Antibody mutations at the surface of truncated hemoglobin GlbO

A histidine on a loop between helices sits in the middle of this site on the target, the group 2 truncated hemoglobin GlbO. The binder is an antibody Fv. Nothing here has been measured: structures and effects on binding are all computed predictions.

The target sequence is: MSQMSVEELYEHLGEDQLQRLIAAFYSRVKSDDILRPMYPADDFSGAEYRLKEFLVYRLGGPQRYLEERGHPALRMRHAPFAIDQSARDRWIELMNQAMLEVDLPTEAAEILKSFFDQMATFLINRAG

The starting antibody is: VH: EVQLVQSGAEVKKPGASVKVSCKASGYTFTIYFMHWVRQAPGQGLEWIGGIYPGIGRTFYRRKFQGRVTMTADTSTSTVYMELSSLRSEDTAVYYCARGDEFTQFNMHYWGQGTLVTVSS VL: DVQVTQSPSSLSASVGDRVTITCRSSQSIDNGYNLNFFSWYLHKPGKAPQLLIYEVSKRASGVPDRFSGSGSGTDFTLTISSLQPEDFATYYCQQFDEGRGTFGQGTKVEIK

Structure prediction before any mutation:
């Protein structure tokens, strides 16, 4: 069986499933002692929207993310804090919990886990 | 396997235009930014600009603004760079290069290069 | 536009030597967070350029660990810890700022 690529996941999962995943993730971030302080209190829904739109684009869906931003760079997030290993690990932990909550198909979940691991590594901005 | 295959060498007179093609394969064409970079004889690498092929959005170095046009044909997975009002200093090897999946700024894959010679 | 000044313009070295190349950006891209789109490329005549280092210090796939990158603010360094015969080439740094790329002038590494 040929393995589905990350760029094919939007076609398989759809907009609604991705929205539910990101909503489940952000519901956990709201009460998390490590991650909550890293997000602006008055733009939490904006952060949720932007992550969802980035994933929609990256997984092969509509490219609204590119249309709304200039030259997109995921690591251009405008935050005055350091992203370190503990923040990265918590981000992955909460995302994995969200994937379980929304009951993603096993193959899609495995592809997304690998993708999120790579993405979290790109998000870390402390020297290794 | 990611491959970028460019059109063949061109000889042009000053004042003419040239259109170089870059055909992509081995990946999802519409997701990745395609850069164009050139090197004139005896000179270093020079970034010209690039295009997001899915939506047609372009970014050009200011020096080339007004003379360069980049377009994409998603049905053939091909990007084009057209440079007009050619001068002898536009003689160079022109490369296309694909950006990475997260930032689009890291040029991991390159075409073989297209020599454009501008002479009277 | 950002300017990137690379030095030296050329150097001569022997196999086994440690080689250091520097680039200086006219503007710091550190806006209160540690985001840096700074990379290094190798270029040999008749071949396409090859990405060596991205995001200051990360080696691209297949790049030997004798290549390392470092730097912050406006100053960046490529180091080759033990030069090999295949490393004689021209090296370019590149920075992206506001969606546009700028290459350094290049450093030609020649056999002594």
């Amino acid at each position: 069986m040929s393995q589905m690529s990350v760029e094919e996941l939007y076609e398989h999962l759809g907009e609604d499933q991705l929205q539910r995943l990101i909503a489940a993730f952000y519901s956990r971030v709201k009460s998390d002692d490590i991650l909550r302080p890293m997000y602006p209190a008055d733009d939490f829904s904006g952060a949720e929207y932007r992550l969802k739109e980035f994933l929609v684009y990256r997984l092969g869906g509509p490219q609204r993310y590119l249309e709304e931003r200039g030259h997109p760079a995921l690591r251009m997030r405008h935050a005055p804090f350091a992203i370190d290993q503990s923040a990265r690990d918590r981000w992955i932990e909460l995302m994995n919990q969200a994937m379980l909550e929304v009951d993603l198909p096993t193959e899609a979940a495995e592809i997304l886990k690998s993708f999120f691991d790579q993405m979290a590594t790109f998000l870390i901005n402390r020297a290794g | 396997e990611v491959q970028l295959v460019q059109s063949g060498a061109e000889v042009k007179k000053p004042g003419a235009s040239v259109k170089v093609s870059c055909k992509a394969s081995g990946y999802t064409f519409t997701i990745y930014f395609m850069h164009w970079v050139r090197q004139a004889p005896g000179q270093g690498l020079e970034w010209i600009g690039g295009i997001y092929p899915g939506i047609g959005r372009t970014f050009y170095r200011r020096k080339f603004q007004g003379r360069v046009t980049m377009t994409a044909d998603t049905s053939t997975s091909t990007v084009y760079m057209e440079l007009s009002s050619l001068r002898s200093e536009d003689t160079a090897v022109y490369y296309c290069a694909r950006g990475d999946e997260f930032t689009q700024f890291n040029m991991h894959y390159w075409g073989q290069g297209t020599l454009v010679t501008v002479s009277s | 536009d950002v300017q990137v000044t690379q030095s030296p313009s050329s150097l001569s070295a022997s196999v086994g030597d440690r080689v250091t190349i520097t680039c200086r950006s006219s503007q710091s891209i550190d806006n209160g967070y540690n985001l840096n789109f700074f990379s290094w490329y190798l270029h040999k005549p008749g071949k396409a350029p090859q990405l060596l280092i991205y995001e200051v210090s990360k080696r691209a796939s297949g790049v030997p660990d004798r290549f390392s990158g470092s730097g912050s603010g406006t100053d960046f360094t490529l180091t080759i810890s033990s030069l090999q015969p295949e490393d004689f080439a021209t090296y370019y740094c590149q920075q992206f700022d506001e969606g546009r790329g700028t290459f350094g002038q290049g450093t030609k590494v020649e056999i002594k």

Numbering runs sequentially along each chain and follows no antibody scheme. Each design mutates the incumbent, the best design so far, and is compared with it.

Would you expect heavy-chain R57Y and F59L to destabilise the complex? Yes, it is predicted to be less stable, and the incumbent stays. In CDR-H2, the arginine hydrogen-bonds to the backbone of target L66 and E67, whereas tyrosine rests against target G70 and H71. Heavy-chain F59 covers that same pair, but leucine only grazes target H71 and L74. The pose shifts, and heavy-chain Y52 loses its hydrogen bond to target H71. New polar contacts elsewhere apparently fail to compensate.

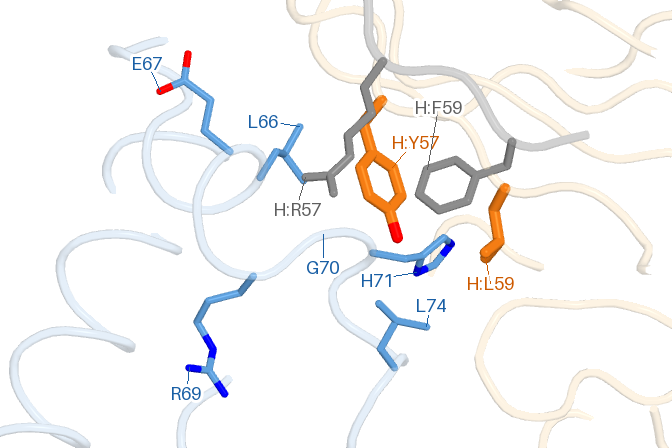
Heavy-chain R57Y and F59L near target L66, E67, G70 and H71, with old side chains gray, new ones orange and target residues blue. Each close-up shows one of several predicted models, with close polar atoms joined by dashes; the text follows the consensus of the predictions, so the two can differ.

Gain, loss or no change from heavy-chain T103Y and F105T? Essentially no change is predicted, and neither is kept. In CDR-H3, tyrosine reaches target M76 and F122, where threonine has no steady contact, while position 105 trades target H71 for A73. The pose shifts and heavy-chain Y52 again loses its hydrogen bond, so gains and losses may cancel.

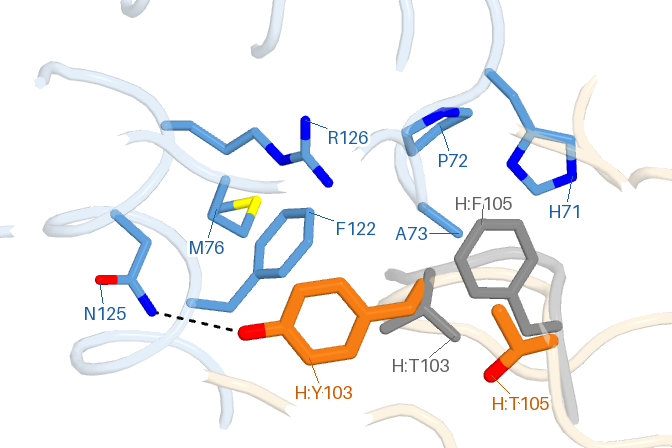
Heavy-chain T103Y and F105T with target H71, A73, M76 and F122.

What do heavy-chain I55L and T103Y do to binding? They are predicted to impair it, and both are dropped. Leucine in CDR-H2 retains isoleucine's contacts with target L66 and E67 and adds Q63, while the tyrosine meets target F122 in a shifted pose. These added contacts do not explain the decline.

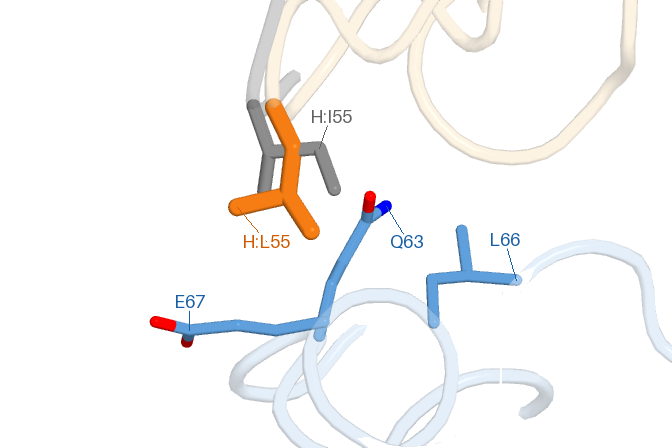
Heavy-chain I55L beside target Q63, L66 and E67.

A quick check on heavy-chain I31Q and R57M: gain, loss or wash? A large predicted loss, so the incumbent stands. In CDR-H1, I31 lies against target E7, Y57 and R58. Glutamine makes that position polar, and methionine cannot donate arginine's hydrogen bonds. Either could matter, but the variant has no reliable pose from which to judge.

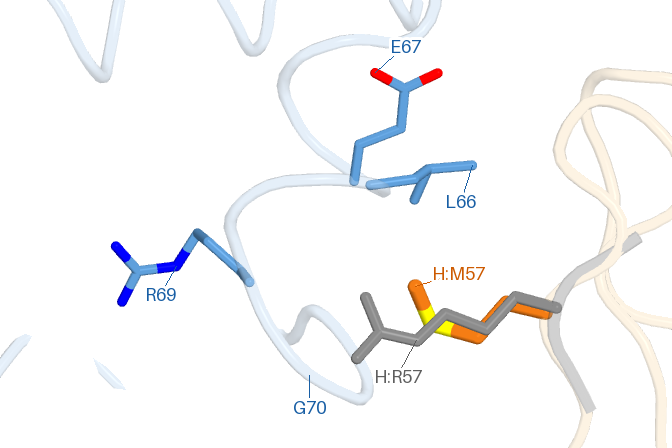
Heavy-chain R57M, overlaid on the incumbent's pose, near target L66, E67, R69 and G70.

Would you expect heavy-chain I31L and light-chain L35F to destabilise the complex? No, it is predicted to be stabilised, and this design becomes the incumbent. Heavy-chain L31 still touches target E7 and Y57, and its backbone now hydrogen-bonds to target R58 as well as Y57. In CDR-L1, a leucine that skims target R77 becomes a phenylalanine resting on target N125. Heavy-chain T28 also gains a hydrogen bond to target E7. A better fit in either loop could be responsible.

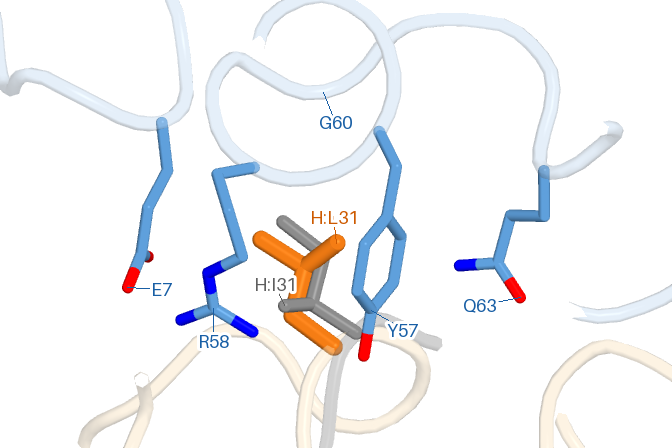
Heavy-chain I31L among target E7, Y57, R58 and Q63.

Gain, loss or no change from heavy-chain T28H and light-chain N34E? Predicted binding is about the same, so the incumbent remains. Histidine in CDR-H1 touches target E7 without threonine's hydrogen bond, and the CDR-L1 position swaps a glancing contact with target M76 for one with R126. Heavy-chain Q104 loses a hydrogen bond to target Y57, perhaps offset by light-chain K58 no longer sitting near the similarly charged target R75.

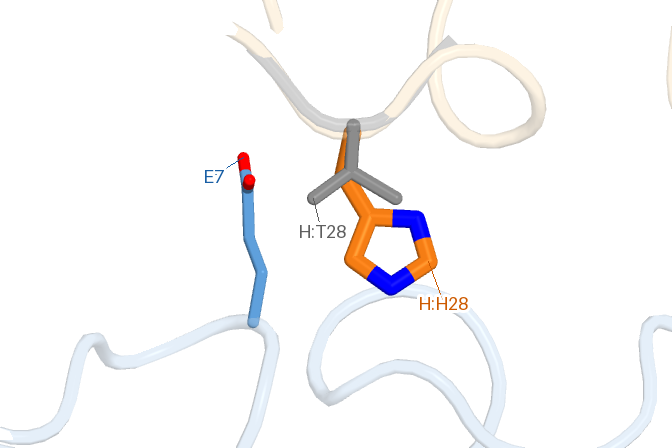
Heavy-chain T28H next to target E7.

How do heavy-chain Q104E and light-chain G99E affect binding? They are predicted to enhance it, and both carry forward. In CDR-H3, glutamine's hydrogen bond to target Y57 gives way to a glutamate that touches target H71 and hydrogen-bonds to the backbone of A73. In CDR-L3, position 99 goes from brushing target H71 to bonding with it through the antibody backbone. Heavy-chain E101 gains a salt bridge to target R58, although heavy-chain T28 and Y32 lose hydrogen bonds. A firmer hold on the histidine loop plausibly helps outweigh those losses.

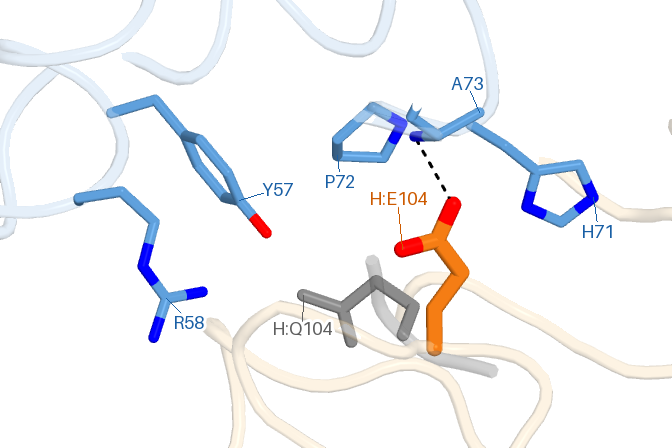
Heavy-chain Q104E with target Y57, R58, H71 and A73.

Are heavy-chain T28R and L31Y a gain, a loss or a wash? A large loss is predicted, and neither is retained. Arginine keeps the contact with target E7, bonds to its backbone and forms a salt bridge with target E11. Tyrosine preserves leucine's backbone hydrogen bonds but leaves target E7 for G60, G61 and Q63. The contacts look favorable and do not account for the result, though the bulky ring may be hard to accommodate.

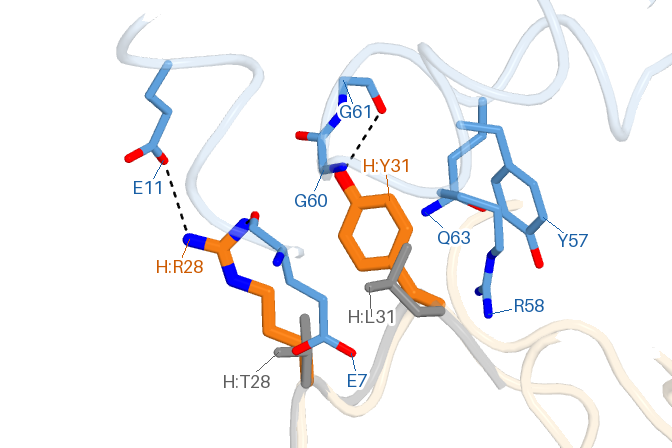
Heavy-chain L31Y and T28R near target E7, E11, Y57, G60 and Q63.

Should heavy-chain F102M and light-chain E98Y destabilise the complex? Yes, its predicted stability falls sharply, and the incumbent holds. The CDR-H3 phenylalanine sits against a hydrophobic patch of target L74, F115, M119 and F122, and methionine loses L74. A rigid ring probably fills this patch better than a flexible chain. The CDR-L3 position touches target M76 either way, but its lost charge could also contribute.

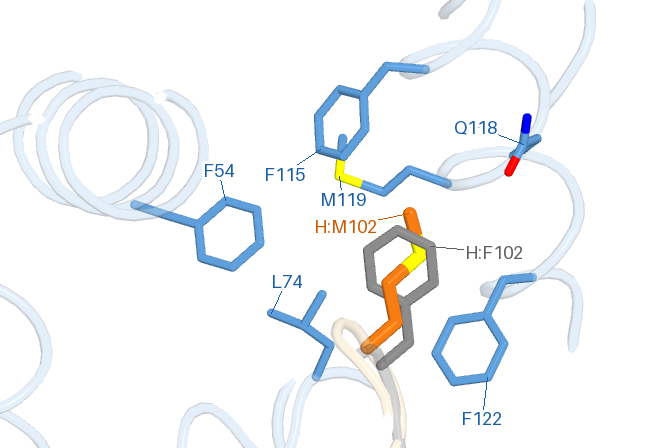
Heavy-chain F102M among target L74, F115, M119 and F122.

Gain, loss or no change from heavy-chain Y52W and F102V? A large loss in predicted binding, so both are discarded. Tryptophan in CDR-H2 reproduces tyrosine's contacts with target L66, H71 and P72, including the hydrogen bond to H71. Valine keeps target L74 and F122 but no longer reaches F115 or M119. An underfilled patch is the likelier cause, although a cost from tryptophan cannot be excluded.

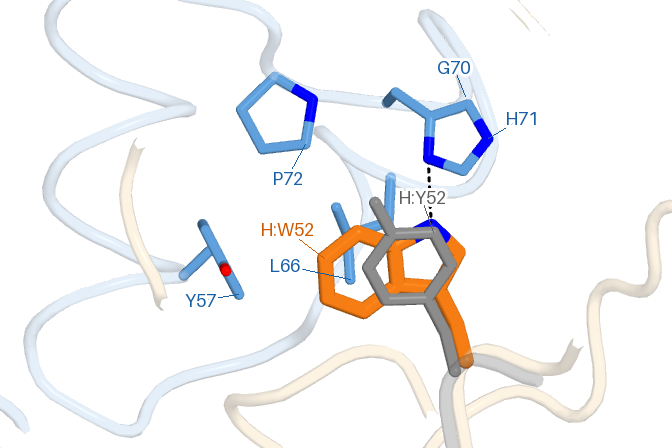
Heavy-chain Y52W beside target L66, H71 and P72.

What happens to binding with heavy-chain R57T and light-chain E98M? It is predicted to weaken, leaving the incumbent in place. Threonine seems too short to replace arginine's bonds to the backbone of target L66 and E67, and makes no lasting contact. Methionine gives up target M76 and only brushes H71. Heavy-chain E104 and light-chain E99 also lose their holds on that histidine.

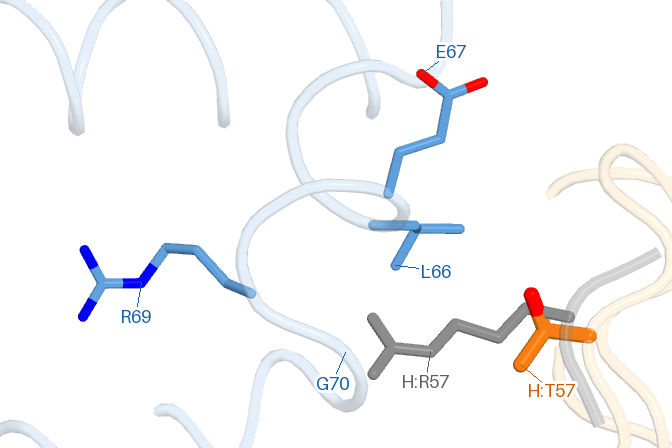
Heavy-chain R57T near target L66, E67, R69 and G70.

A quick check on heavy-chain Y32L and F33Y: gain, loss or wash? A large computed loss, and the incumbent is unchanged. Position 32 in CDR-H1 makes only marginal contact before and after. Phenylalanine at 33 leans on target H71, but tyrosine finds no steady partner, suggesting that its hydroxyl fits poorly. Neighbouring heavy-chain L31 also loses its backbone hydrogen bond to target R58.

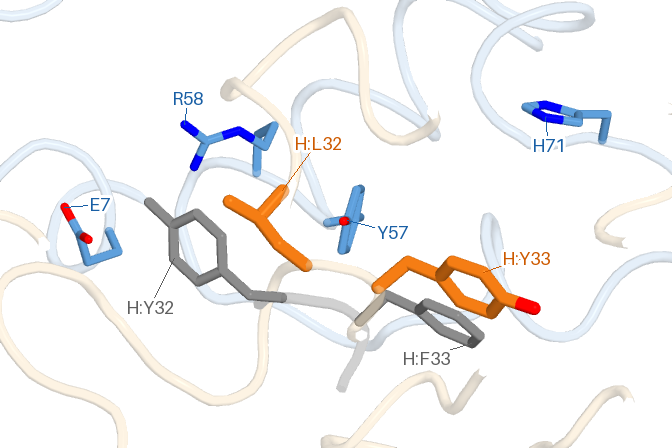
Heavy-chain Y32L and F33Y with target E7, Y57, R58 and H71.

Would you expect heavy-chain I55V and light-chain R100V to destabilise the complex? No, the modelled complex is stabilised, making this the incumbent. Valine in CDR-H2 keeps target L66 and E67 and adds Q63. Heavy-chain R57 and F59 now meet target G70, and heavy-chain L31 settles against target R58. The smaller side chain may let CDR-H2 sit closer. Light-chain position 100, in CDR-L3, has no steady target contact in either form but could act indirectly.

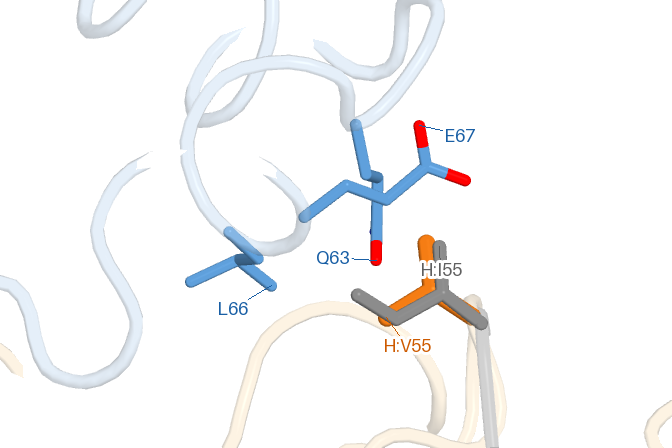
Heavy-chain I55V beside target Q63, L66 and E67.

Gain, loss or no change from heavy-chain L31Y and R57N? A large loss is predicted, and neither is adopted. The mutations replace the leucine lying against target E7, Y57 and R58 and the arginine bonded to target L66 and E67. No dependable pose emerges, so the new contacts are unknown, but the result agrees with the earlier L31Y design and the other replacements of heavy-chain R57.

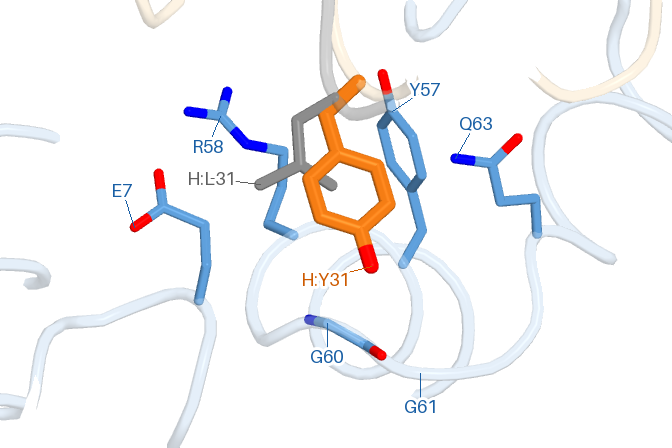
Heavy-chain L31Y with target E7, Y57, R58 and Q63.

The best design overall carries heavy-chain I31L, I55V and Q104E with light-chain L35F, G99E and R100V. It is predicted to bind far better than the start, with a confidently modelled interface.

Its sequence is: VH: EVQLVQSGAEVKKPGASVKVSCKASGYTFTLYFMHWVRQAPGQGLEWIGGIYPGVGRTFYRRKFQGRVTMTADTSTSTVYMELSSLRSEDTAVYYCARGDEFTEFNMHYWGQGTLVTVSS VL: DVQVTQSPSSLSASVGDRVTITCRSSQSIDNGYNFNFFSWYLHKPGKAPQLLIYEVSKRASGVPDRFSGSGSGTDFTLTISSLQPEDFATYYCQQFDEEVGTFGQGTKVEIK

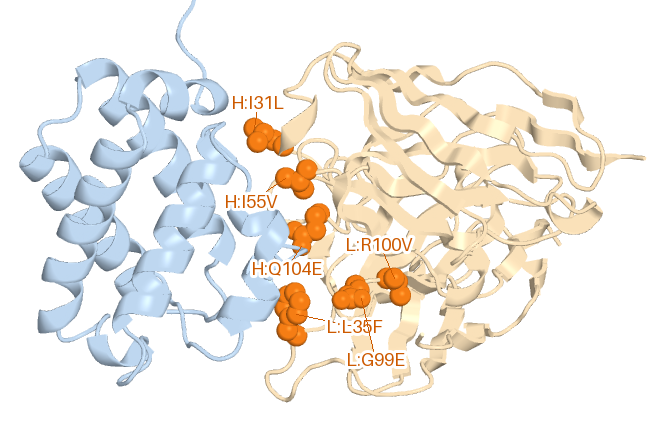
The whole final complex, with the target pale blue, the antibody pale orange and side chains that differ from the start as orange spheres.

What does GlbO want from a binder? Because the mutations come in pairs, preferences at single positions are inferences. Around target H71, the predictions favor aromatic rings at heavy-chain F33, Y52, F59 and F105, supported by hydrogen bonds from heavy-chain E104 to target A73 and from the backbone of light-chain E99 to H71 itself. The patch of target L74, F115, M119 and F122 suits phenylalanine at heavy-chain 102. Target L66 and E67 suit a compact, beta-branched residue at heavy-chain 55 and arginine, a long hydrogen-bond donor, at 57.

The predictions also favor leucine at heavy-chain 31, in a design where light-chain F35 covers target R75, M76 and A79, and heavy-chain E101 and light-chain E55 pair with target R58 and R75, respectively. On the heavy chain, they argue against replacing R57, removing the ring at 102, adding a hydroxyl at 33, or putting glutamine or tyrosine at 31, even when a mutation appears to add contacts.